# Side-chain changes in a minibinder against a Paenibacillus BsuPI domain protein

Target sequence: MVTTFLSTEQHKDYVTLQFGIHNVAGEDLVISYSSQPYDFIVTDEVGKEVYRWSLNKLFTAEVVERTLNNDEKMSYEERWSFQDHEDKQVPRGKYKIEVIFLIHLPELIEPQSPQYLSISSEVSTNIDK

Starting binder sequence: NRRPMTPAERARAEIYMDSASVLIAVFERRLKRSKDGGERERLERKIDSLQKFMMEIDKEMRQ

Computed backbone of the complex, before any changes:
């Protein structure tokens, strides 16, 4: 089994996201991923996407294969500056941040139906003008 | 009857489809060049797994 984690730390002008995966399967796993092992999206209260981390980024077609040892974590850190795709401040309110992992796991732990490894957290903006 | 996919759910599915396509393309190139039977078998399993994943996502997106 692979579990996900997401921790948020809110600052005045941004929120810091610390997130990753944790191998709790009791055995070492061989995993594969590209130069983009994750994405995150931010949606407003009606489900409208206001931000996508990958939108203006370039990624290579390189693929890494590595062993994720039992009990090993892979973790990452990103920020969201409370801005939309046009670098404008989003309205005050609640937003859902969803981290989406783009890491291929061994067939043993992937079910026959699609398994989405994602995790969400809610943040409230309190941005002064 | 399943409900239609929300815009957020569709965006997530498209992100997964794009990622899986990149992985498949790389593994297919490696498979074409590989002469080791064990490596070829592992690559074939990875490609099959990703193709099944994409088929299930595509099925969900049509609903």
């Amino acid at each position: 089994m692979v579990t996900t984690f997401l921790s948020t730390e809110q600052h005045k002008d941004y929120v810091t996201l610390q997130f990753g995966i944790h191998n709790v399967a009791g055995e070492d796993l061989v995993i594969s991923y590209s130069s983009q092992p994750y994405d995150f999206i931010v949606t407003d209260e009606v489900g409208k996407e206001v931000y996508r981390w990958s939108l203006n980024k370039l990624f290579t077609a390189e693929v890494v294969e590595r062993t994720l040892n039992n009990d090993e974590k892979m973790s990452y850190e990103e920020r969201w500056s409370f801005q939309d795709h046009e670098d404008k401040q989003v309205p005050r309110g609640k937003y859902k941040i969803e981290v989406i992992f783009l890491i291929h796991l061994p067939e043993l732990i992937e079910p026959q139906s699609p398994q989405y490894l994602s995790i969400s957290s809610e943040v409230s903006t309190n941005i002064d003008k | 009857n399943r409900r239609p996919m929300t815009p957020a759910e569709r965006a997530r599915a498209e992100i997964y489809m794009d990622s899986a396509s990149v992985l498949i393309a790389v593994f297919e190139r490696r498979l074409k060049r590989s002469k080791d039977g064990g490596e070829r078998e592992r690559l074939e399993r990875k490609i099959d797994s990703l193709q099944k994943f994409m088929m299930e996502i595509d099925k969900e997106m049509r609903q």

The target was an intracellular proteinase inhibitor BsuPI domain-containing protein from Paenibacillus, possibly a single domain of it. The 63-residue minibinder met it with two helices. Helix 1 lay across strands and loops bearing the target's Glu98, Ile100, Leu102, Tyr33 and Val63, while helix 2 reached Glu65 and the loop residues His104 and Pro114. Both helices touched the target's Tyr116.

All structures and binding effects described here were model predictions, and experiments might show otherwise.

## 1. A8I

The binder's Ala8, early in helix 1, only grazed the target's Thr43 and Gly47. Changing it to isoleucine was expected to help, and this design became the running best. Ile8 rested against the target's Ile41, Thr43 and Glu98, although the binder's Ser49 lost a hydrogen bond to the target's His104. The branched side chain probably covered strand surface that a methyl group could not reach.

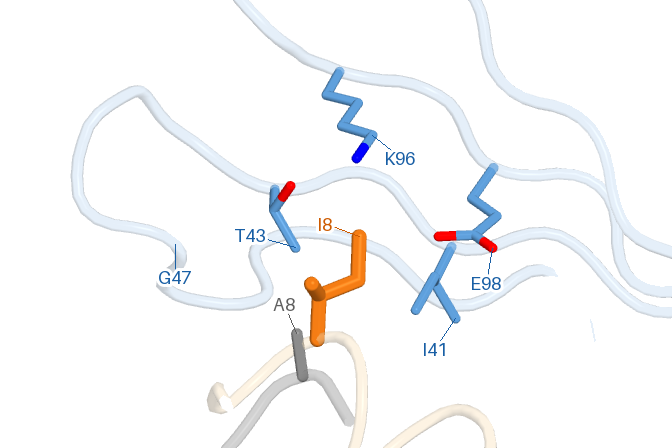
A8I is shown with the old side chain in gray, the new one in orange, and target residues including Ile41, Thr43 and Glu98 in blue. Only one of the repeated predictions is pictured each time, with dashes for its possible hydrogen bonds; the text goes by what most predictions agree on, which may be fewer bonds.

## 2. I8N, S49Y and L50T

Ile8 lay against the target's Ile41, Thr43 and Glu98. On helix 2, Ser49 brushed the target's Pro106 and Ile109, and Leu50 leaned on His104. With all three changed, the design was inferior to the running best by the score. Asn8 hydrogen-bonded to the target's Thr43 and Glu98, while Tyr49 and Thr50 made only glancing contacts. Polar groups may have been a poor exchange for nonpolar packing, though no single change could be blamed.

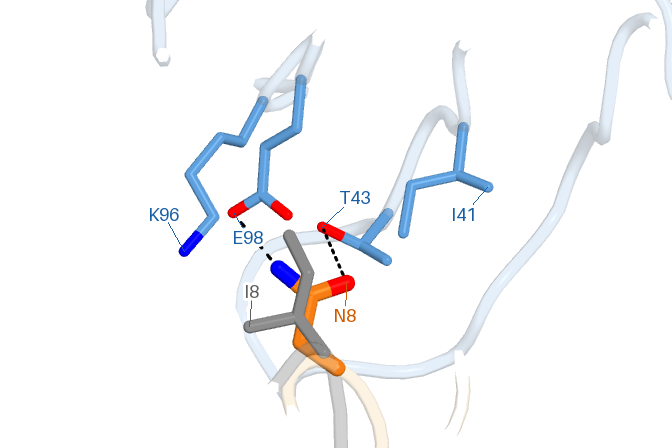
I8N is shown with the target's Ile41, Thr43 and Glu98.

## 3. E60F

Phenylalanine replaced Glu60, which sat late in helix 2 and scarcely reached the target's Pro114. The change was expected to hurt. Phe60 found no lasting partner, and the binder's Glu56 lost its contact with Pro114. A hydrophobic ring was probably left exposed where a charged group had suited the solvent.

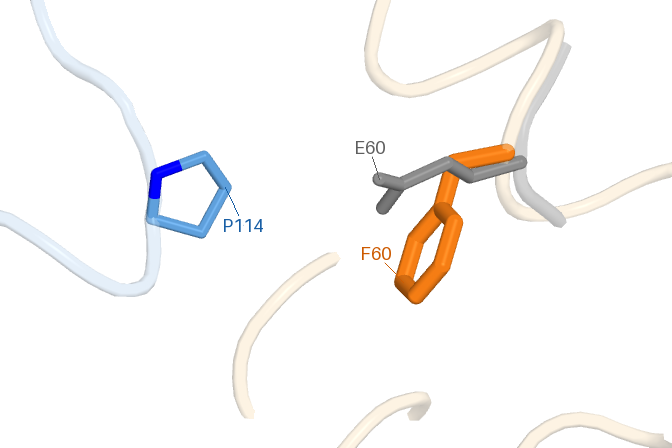
E60F is shown near the target's Pro114.

## 4. I8P, R12W and S19F

All three changes fell in helix 1. Ile8 covered the target's Ile41, Thr43 and Glu98; Arg12 formed a salt bridge with Glu98 and lay on Ile100; and Ser19 touched Leu102. By the score, the design was far inferior. Pro8 only grazed the target's Gly47. Trp12 spread over the strands and hydrogen-bonded to Glu98, and Phe19 reached the target's Leu102, Ile103 and His104. These gains were plausibly outweighed by the lost salt bridge, the lost packing at position 8, or proline's constraint on the backbone.

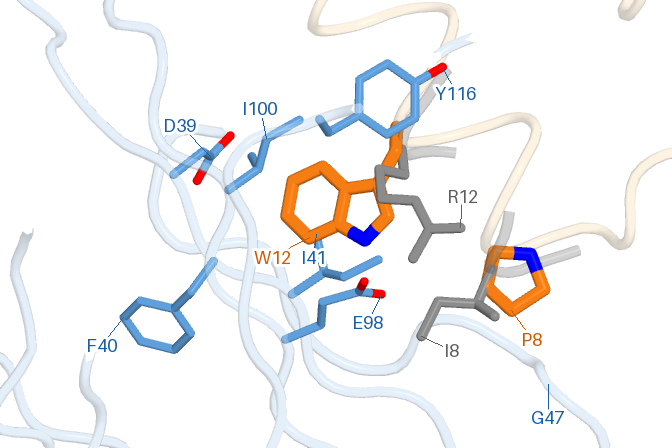
R12W and I8P are shown with the target's Ile41, Gly47, Glu98 and Ile100.

## 5. L23F

Leu23 of helix 1, which rested on the target's Tyr33 and Val63, became phenylalanine. This design was superior by the score and became the running best, carrying A8I and L23F. Phe23 kept both partners and added the target's Ser32 and His104, suggesting that a broad ring filled this site more fully. Nearby, the binder's Val26 gained contact with the target's Glu62, although Leu50 on helix 2 loosened from His104.

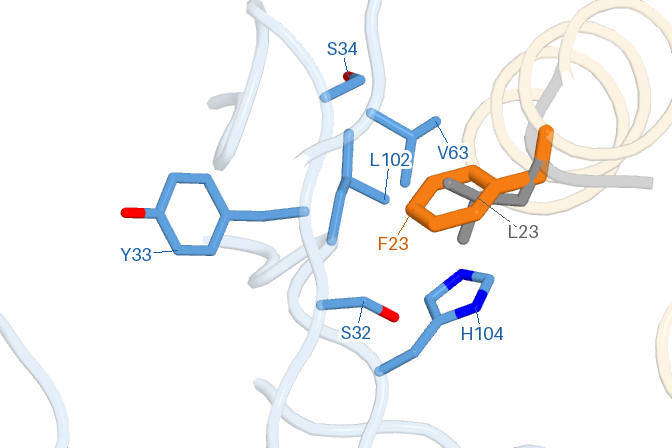
L23F is shown among the target's Ser32, Tyr33, Val63 and His104.

## 6. L50Q, E56D and E60Q

Along helix 2, Leu50 grazed the target's His104, Glu56 lay against Pro114, and Glu60 skimmed Pro114 and Tyr116. Changing all three left the score about level, and the running best was retained. Gln50 still brushed His104, while Asp56 and Gln60 had no persistent contact. The original contacts of these side chains seemed to contribute little.

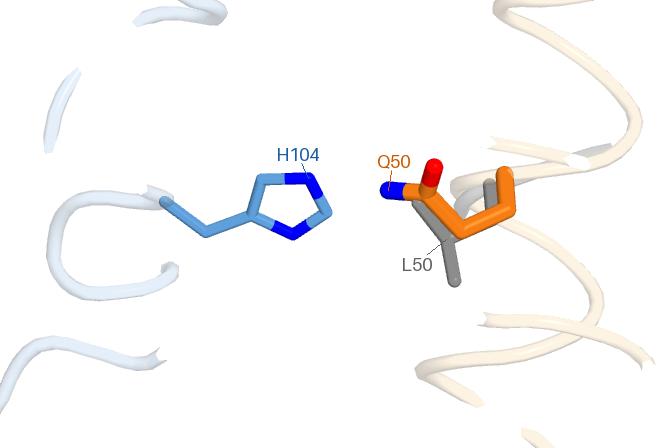
L50Q is shown beside the target's His104.

## 7. R12E, Y16F and E56M

The binder's Arg12 paired with the target's Glu98, and its Glu56 touched Pro114. Its Tyr16 lay on the target's Ile100, Leu102 and Tyr116 and hydrogen-bonded to the backbone of Phe101 and Leu117. Together, the replacements were expected to hurt greatly. Glu12 put a negative charge beside Glu98, Phe16 retained only Tyr116, and Met56 stayed on Pro114. Turning attraction into repulsion was a likely cause, although its effect was not separated from the others.

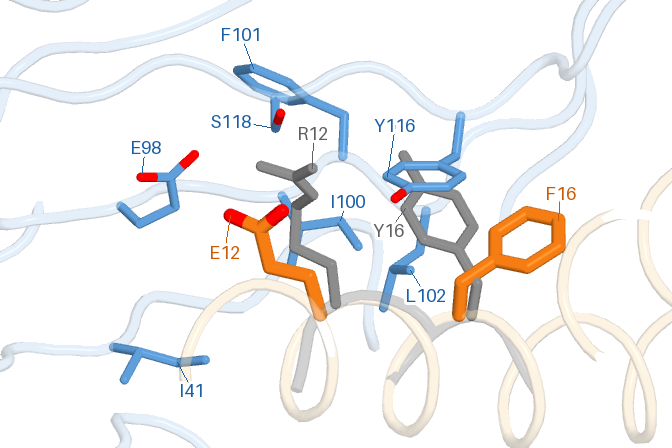
R12E and Y16F are shown with the target's Glu98, Ile100, Leu102 and Tyr116.

## 8. S49G

In the running best, Ser49 of helix 2 hydrogen-bonded to the backbone of the target's Ile109. Glycine was expected to make little difference and was not kept. Gly49 merely skimmed the target's Gln112, but the binder's Leu50 and Phe53 gained contacts with Pro114 and Tyr116, respectively. Either the hydrogen bond was worth little or the new packing offset its loss.

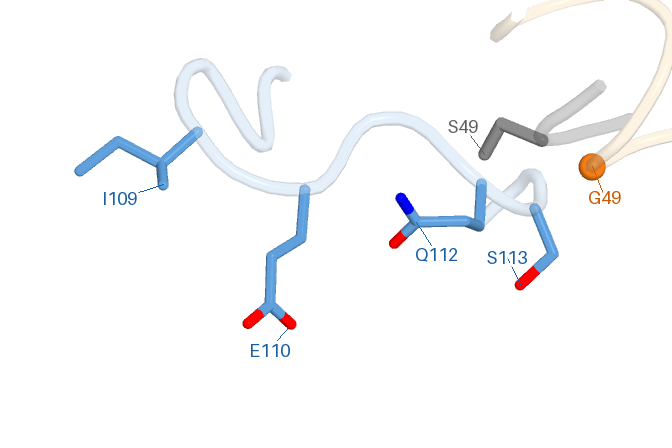
S49G is shown near the target's Ile109 and Gln112.

## 9. K46G

This change removed the side chain of Lys46, which linked helix 2 to the target's Glu65 through a salt bridge. The design was inferior by the score. Gly46 made no stable contact, and the binder's Val26 and Phe27 lost packing along the target's Ala61 to Val63. The cost may have come from giving up the charge pair with nothing in return, or from glycine's tendency to weaken a helix.

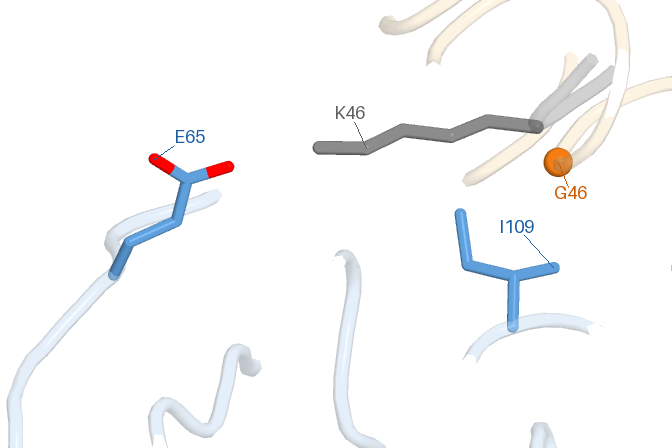
K46G is shown with the target's Glu65 and Ile109.

## 10. A11V

Ala11 of helix 1 lightly touched the target's Ile41, Glu49 and Arg52. Valine in its place was expected to hurt. Val11 settled on Ile41, but the binder's Ile8 lost contact with the target's Glu98, as did Ile15 with Arg52. The added bulk appeared to unsettle its neighbors, and valine also suits helices less well than alanine.

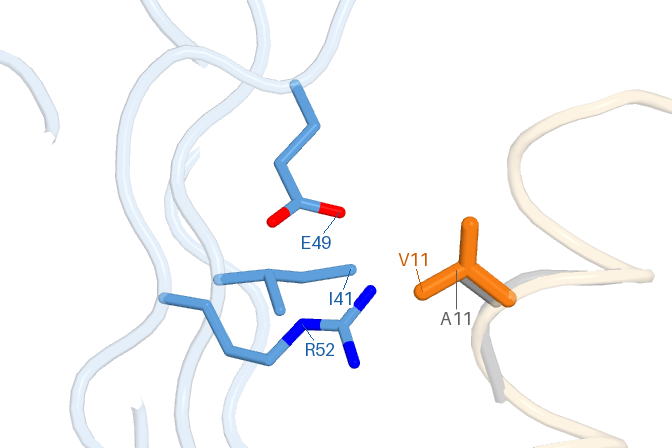
A11V is shown with the target's Ile41, Glu49 and Arg52.

## 11. V22N, R30K and F53V

On helix 1, Val22 brushed the target's Ser34 and Ala61, and Arg30 hydrogen-bonded to the backbone of Val63. On helix 2, Phe53 lay against the target's Pro114. The combined changes gave a design inferior by the score. Asn22 contacted Ala61, but Lys30 only grazed Val63, and Val53 had no regular partner. Losing the ring against proline or the backbone hydrogen bond could each have contributed.

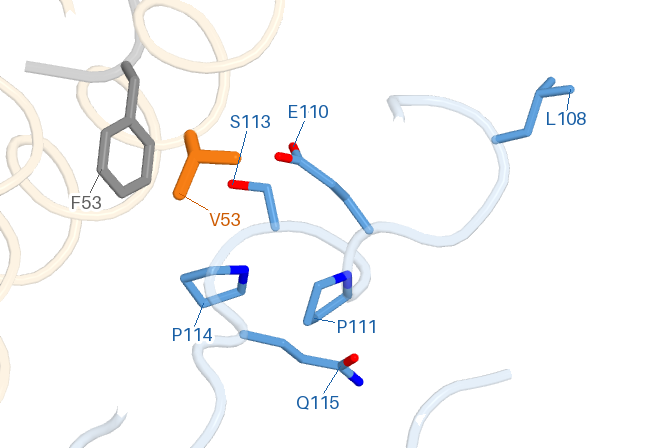
F53V is shown with the target's Pro111, Ser113 and Pro114.

## 12. I15H

Histidine replaced Ile15, which projected from helix 1 onto the target's Asp39, Arg52, Ile100 and Leu102. This single change was expected to hurt severely. The binder could no longer be placed reliably on the target, so no new contacts could be assigned. A flat, polar ring probably fitted poorly where an aliphatic side chain had met Ile100 and Leu102.

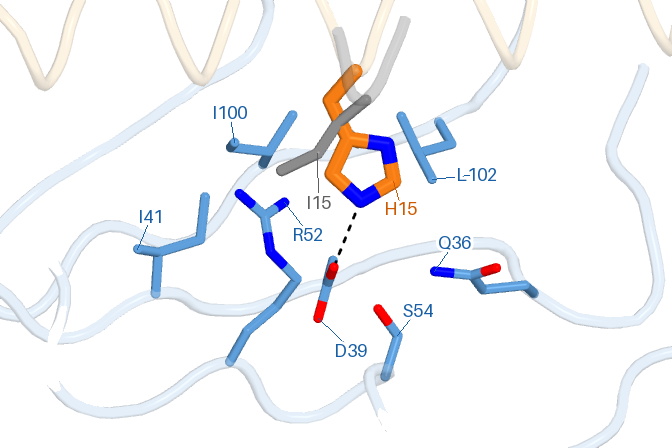
I15H is shown with the target's Asp39, Arg52, Ile100 and Leu102.

## 13. A11W

The binder's Ala11, just within reach of the target's Ile41, Glu49 and Arg52, became tryptophan. The result was far inferior by the score. Trp11 contacted the target's Asp39, Ile41, Glu98 and Ile100, while the binder's Ile8 came off Ile41 and its Ile15 came off Arg52. As with valine, a larger residue seemed to gain contacts at its neighbors' expense.

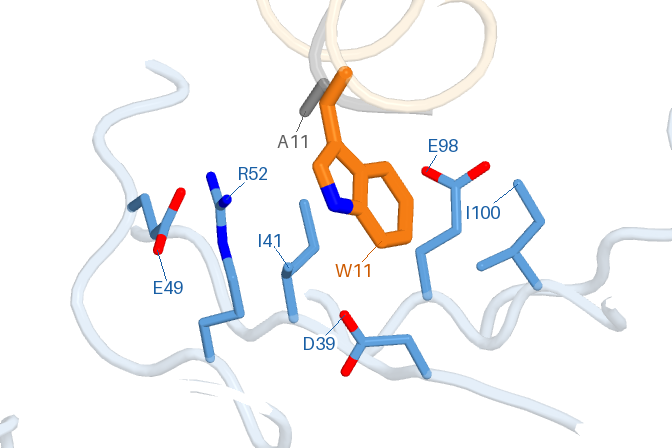
A11W is shown with the target's Asp39, Ile41, Glu98 and Ile100.

## 14. Y16K, K46L and L50Y

The binder's Tyr16 lay on the target's Ile100, Leu102 and Tyr116 and hydrogen-bonded to the nearby backbone. On helix 2, Lys46 paired with the target's Glu65, and Leu50 grazed His104. Changing all three was expected to help, and they joined A8I and L23F in the running best.

The binder shifted on the target. Tyr50 hydrogen-bonded to the target's His104 and nestled against His104, Ile109 and Pro114, whereas Lys16 kept only Tyr116 and Leu46 made faint contacts. The binder's Ser19 gained a hydrogen bond to Tyr116, although its Arg12 came near the like charge of the target's Lys96. Tyr50 and the new position plausibly repaid the lost interactions, but no design tested these changes separately.

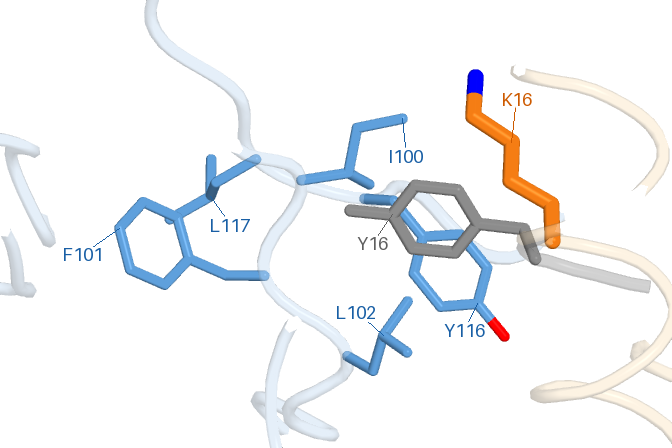
Y16K is shown with the target's Ile100, Leu102 and Tyr116.

## 15. E44Q

Glu44 of helix 2 had no sustained contact with the target. With glutamine there, the design was about equal by the score, and the running best stood. Gln44 likewise found no partner, so this charge probably mattered little to recognition.

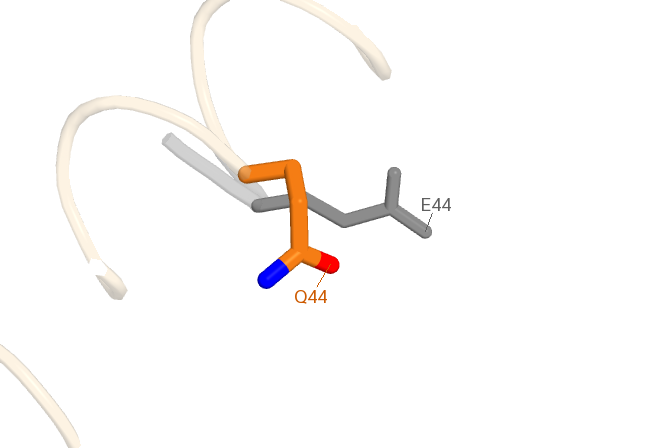
E44Q is shown with no target residue close enough to draw.

## 16. A11R, K32A and R33A

In helix 1, Ala11 now rested on the target's Ile41, while Lys32 and Arg33 made no lasting contact. The three changes together were expected to hurt. Arg11 formed a salt bridge with the target's Glu49 but also approached its positively charged Arg52. The binder's Glu14 lost a salt bridge to Arg52, and its Ile15 lost contact with Ile100. Crowding at position 11 would fit the valine and tryptophan results, although repulsion or the two new alanines may have shared the cost.

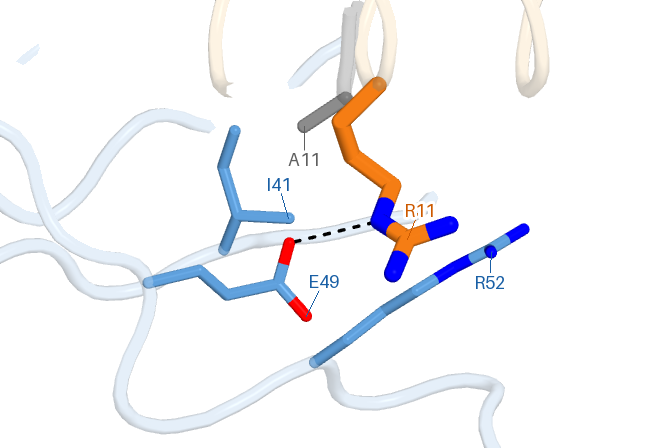
A11R is shown with the target's Ile41, Glu49 and Arg52.

## 17. R2N

Arg2, in the binder's N-terminal loop, had no regular partner on the target. Asparagine was expected neither to help nor to hurt appreciably, and was not adopted. Asn2 also stayed out of the interface, which probably explained the indifference.

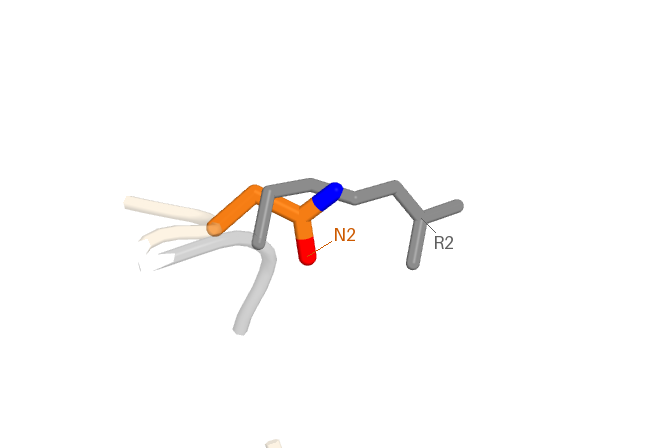
R2N is shown with no target residue in drawing range.

## The best design and what the predictions favored

Design 14 was the best overall, carrying A8I, Y16K, L23F, K46L and L50Y. It was far superior to the starting binder by the score, and its interface was predicted with confidence.

Final binder sequence: NRRPMTPIERARAEIKMDSASVFIAVFERRLKRSKDGGERERLERLIDSYQKFMMEIDKEMRQ

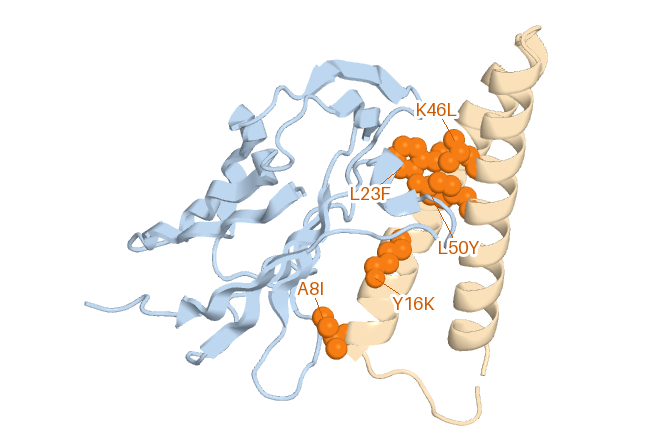
The whole final complex is shown with the target in pale blue, the binder in pale orange, and the side chains that differ from the start as orange spheres.

The predictions favored a nonpolar ridge along the binder's helix 1: isoleucine at position 8 over the target's Ile41 and Thr43, isoleucine at 15 against Ile100 and Leu102, and phenylalanine at 23 among Tyr33, Val63 and His104. Beside this ridge they favored a small alanine at 11 and, on the evidence of combined changes, arginine at 12 opposite the target's Glu98. In the final model, the binder's Glu14 and Arg30 added salt bridges to the target's Arg52 and Glu65.

On helix 2, the favored design set aromatic rings against the target's loops, with Tyr50 at His104 and Pro114 and Phe53 at Pro114 and Tyr116. That support also came from combined changes, and Tyr50 was favored only in the company of Lys16 and Leu46. Binder positions 2, 44 and 49 tolerated the single changes tried.

The predictions disfavored bulk at position 11, histidine at 15, glycine at 46 and an unpartnered ring at 60, as well as combinations that removed Ile8 or placed a negative charge beside the target's Glu98. Larger side chains were favored where they appeared to fill available space without crowding the residues that already carried the interface.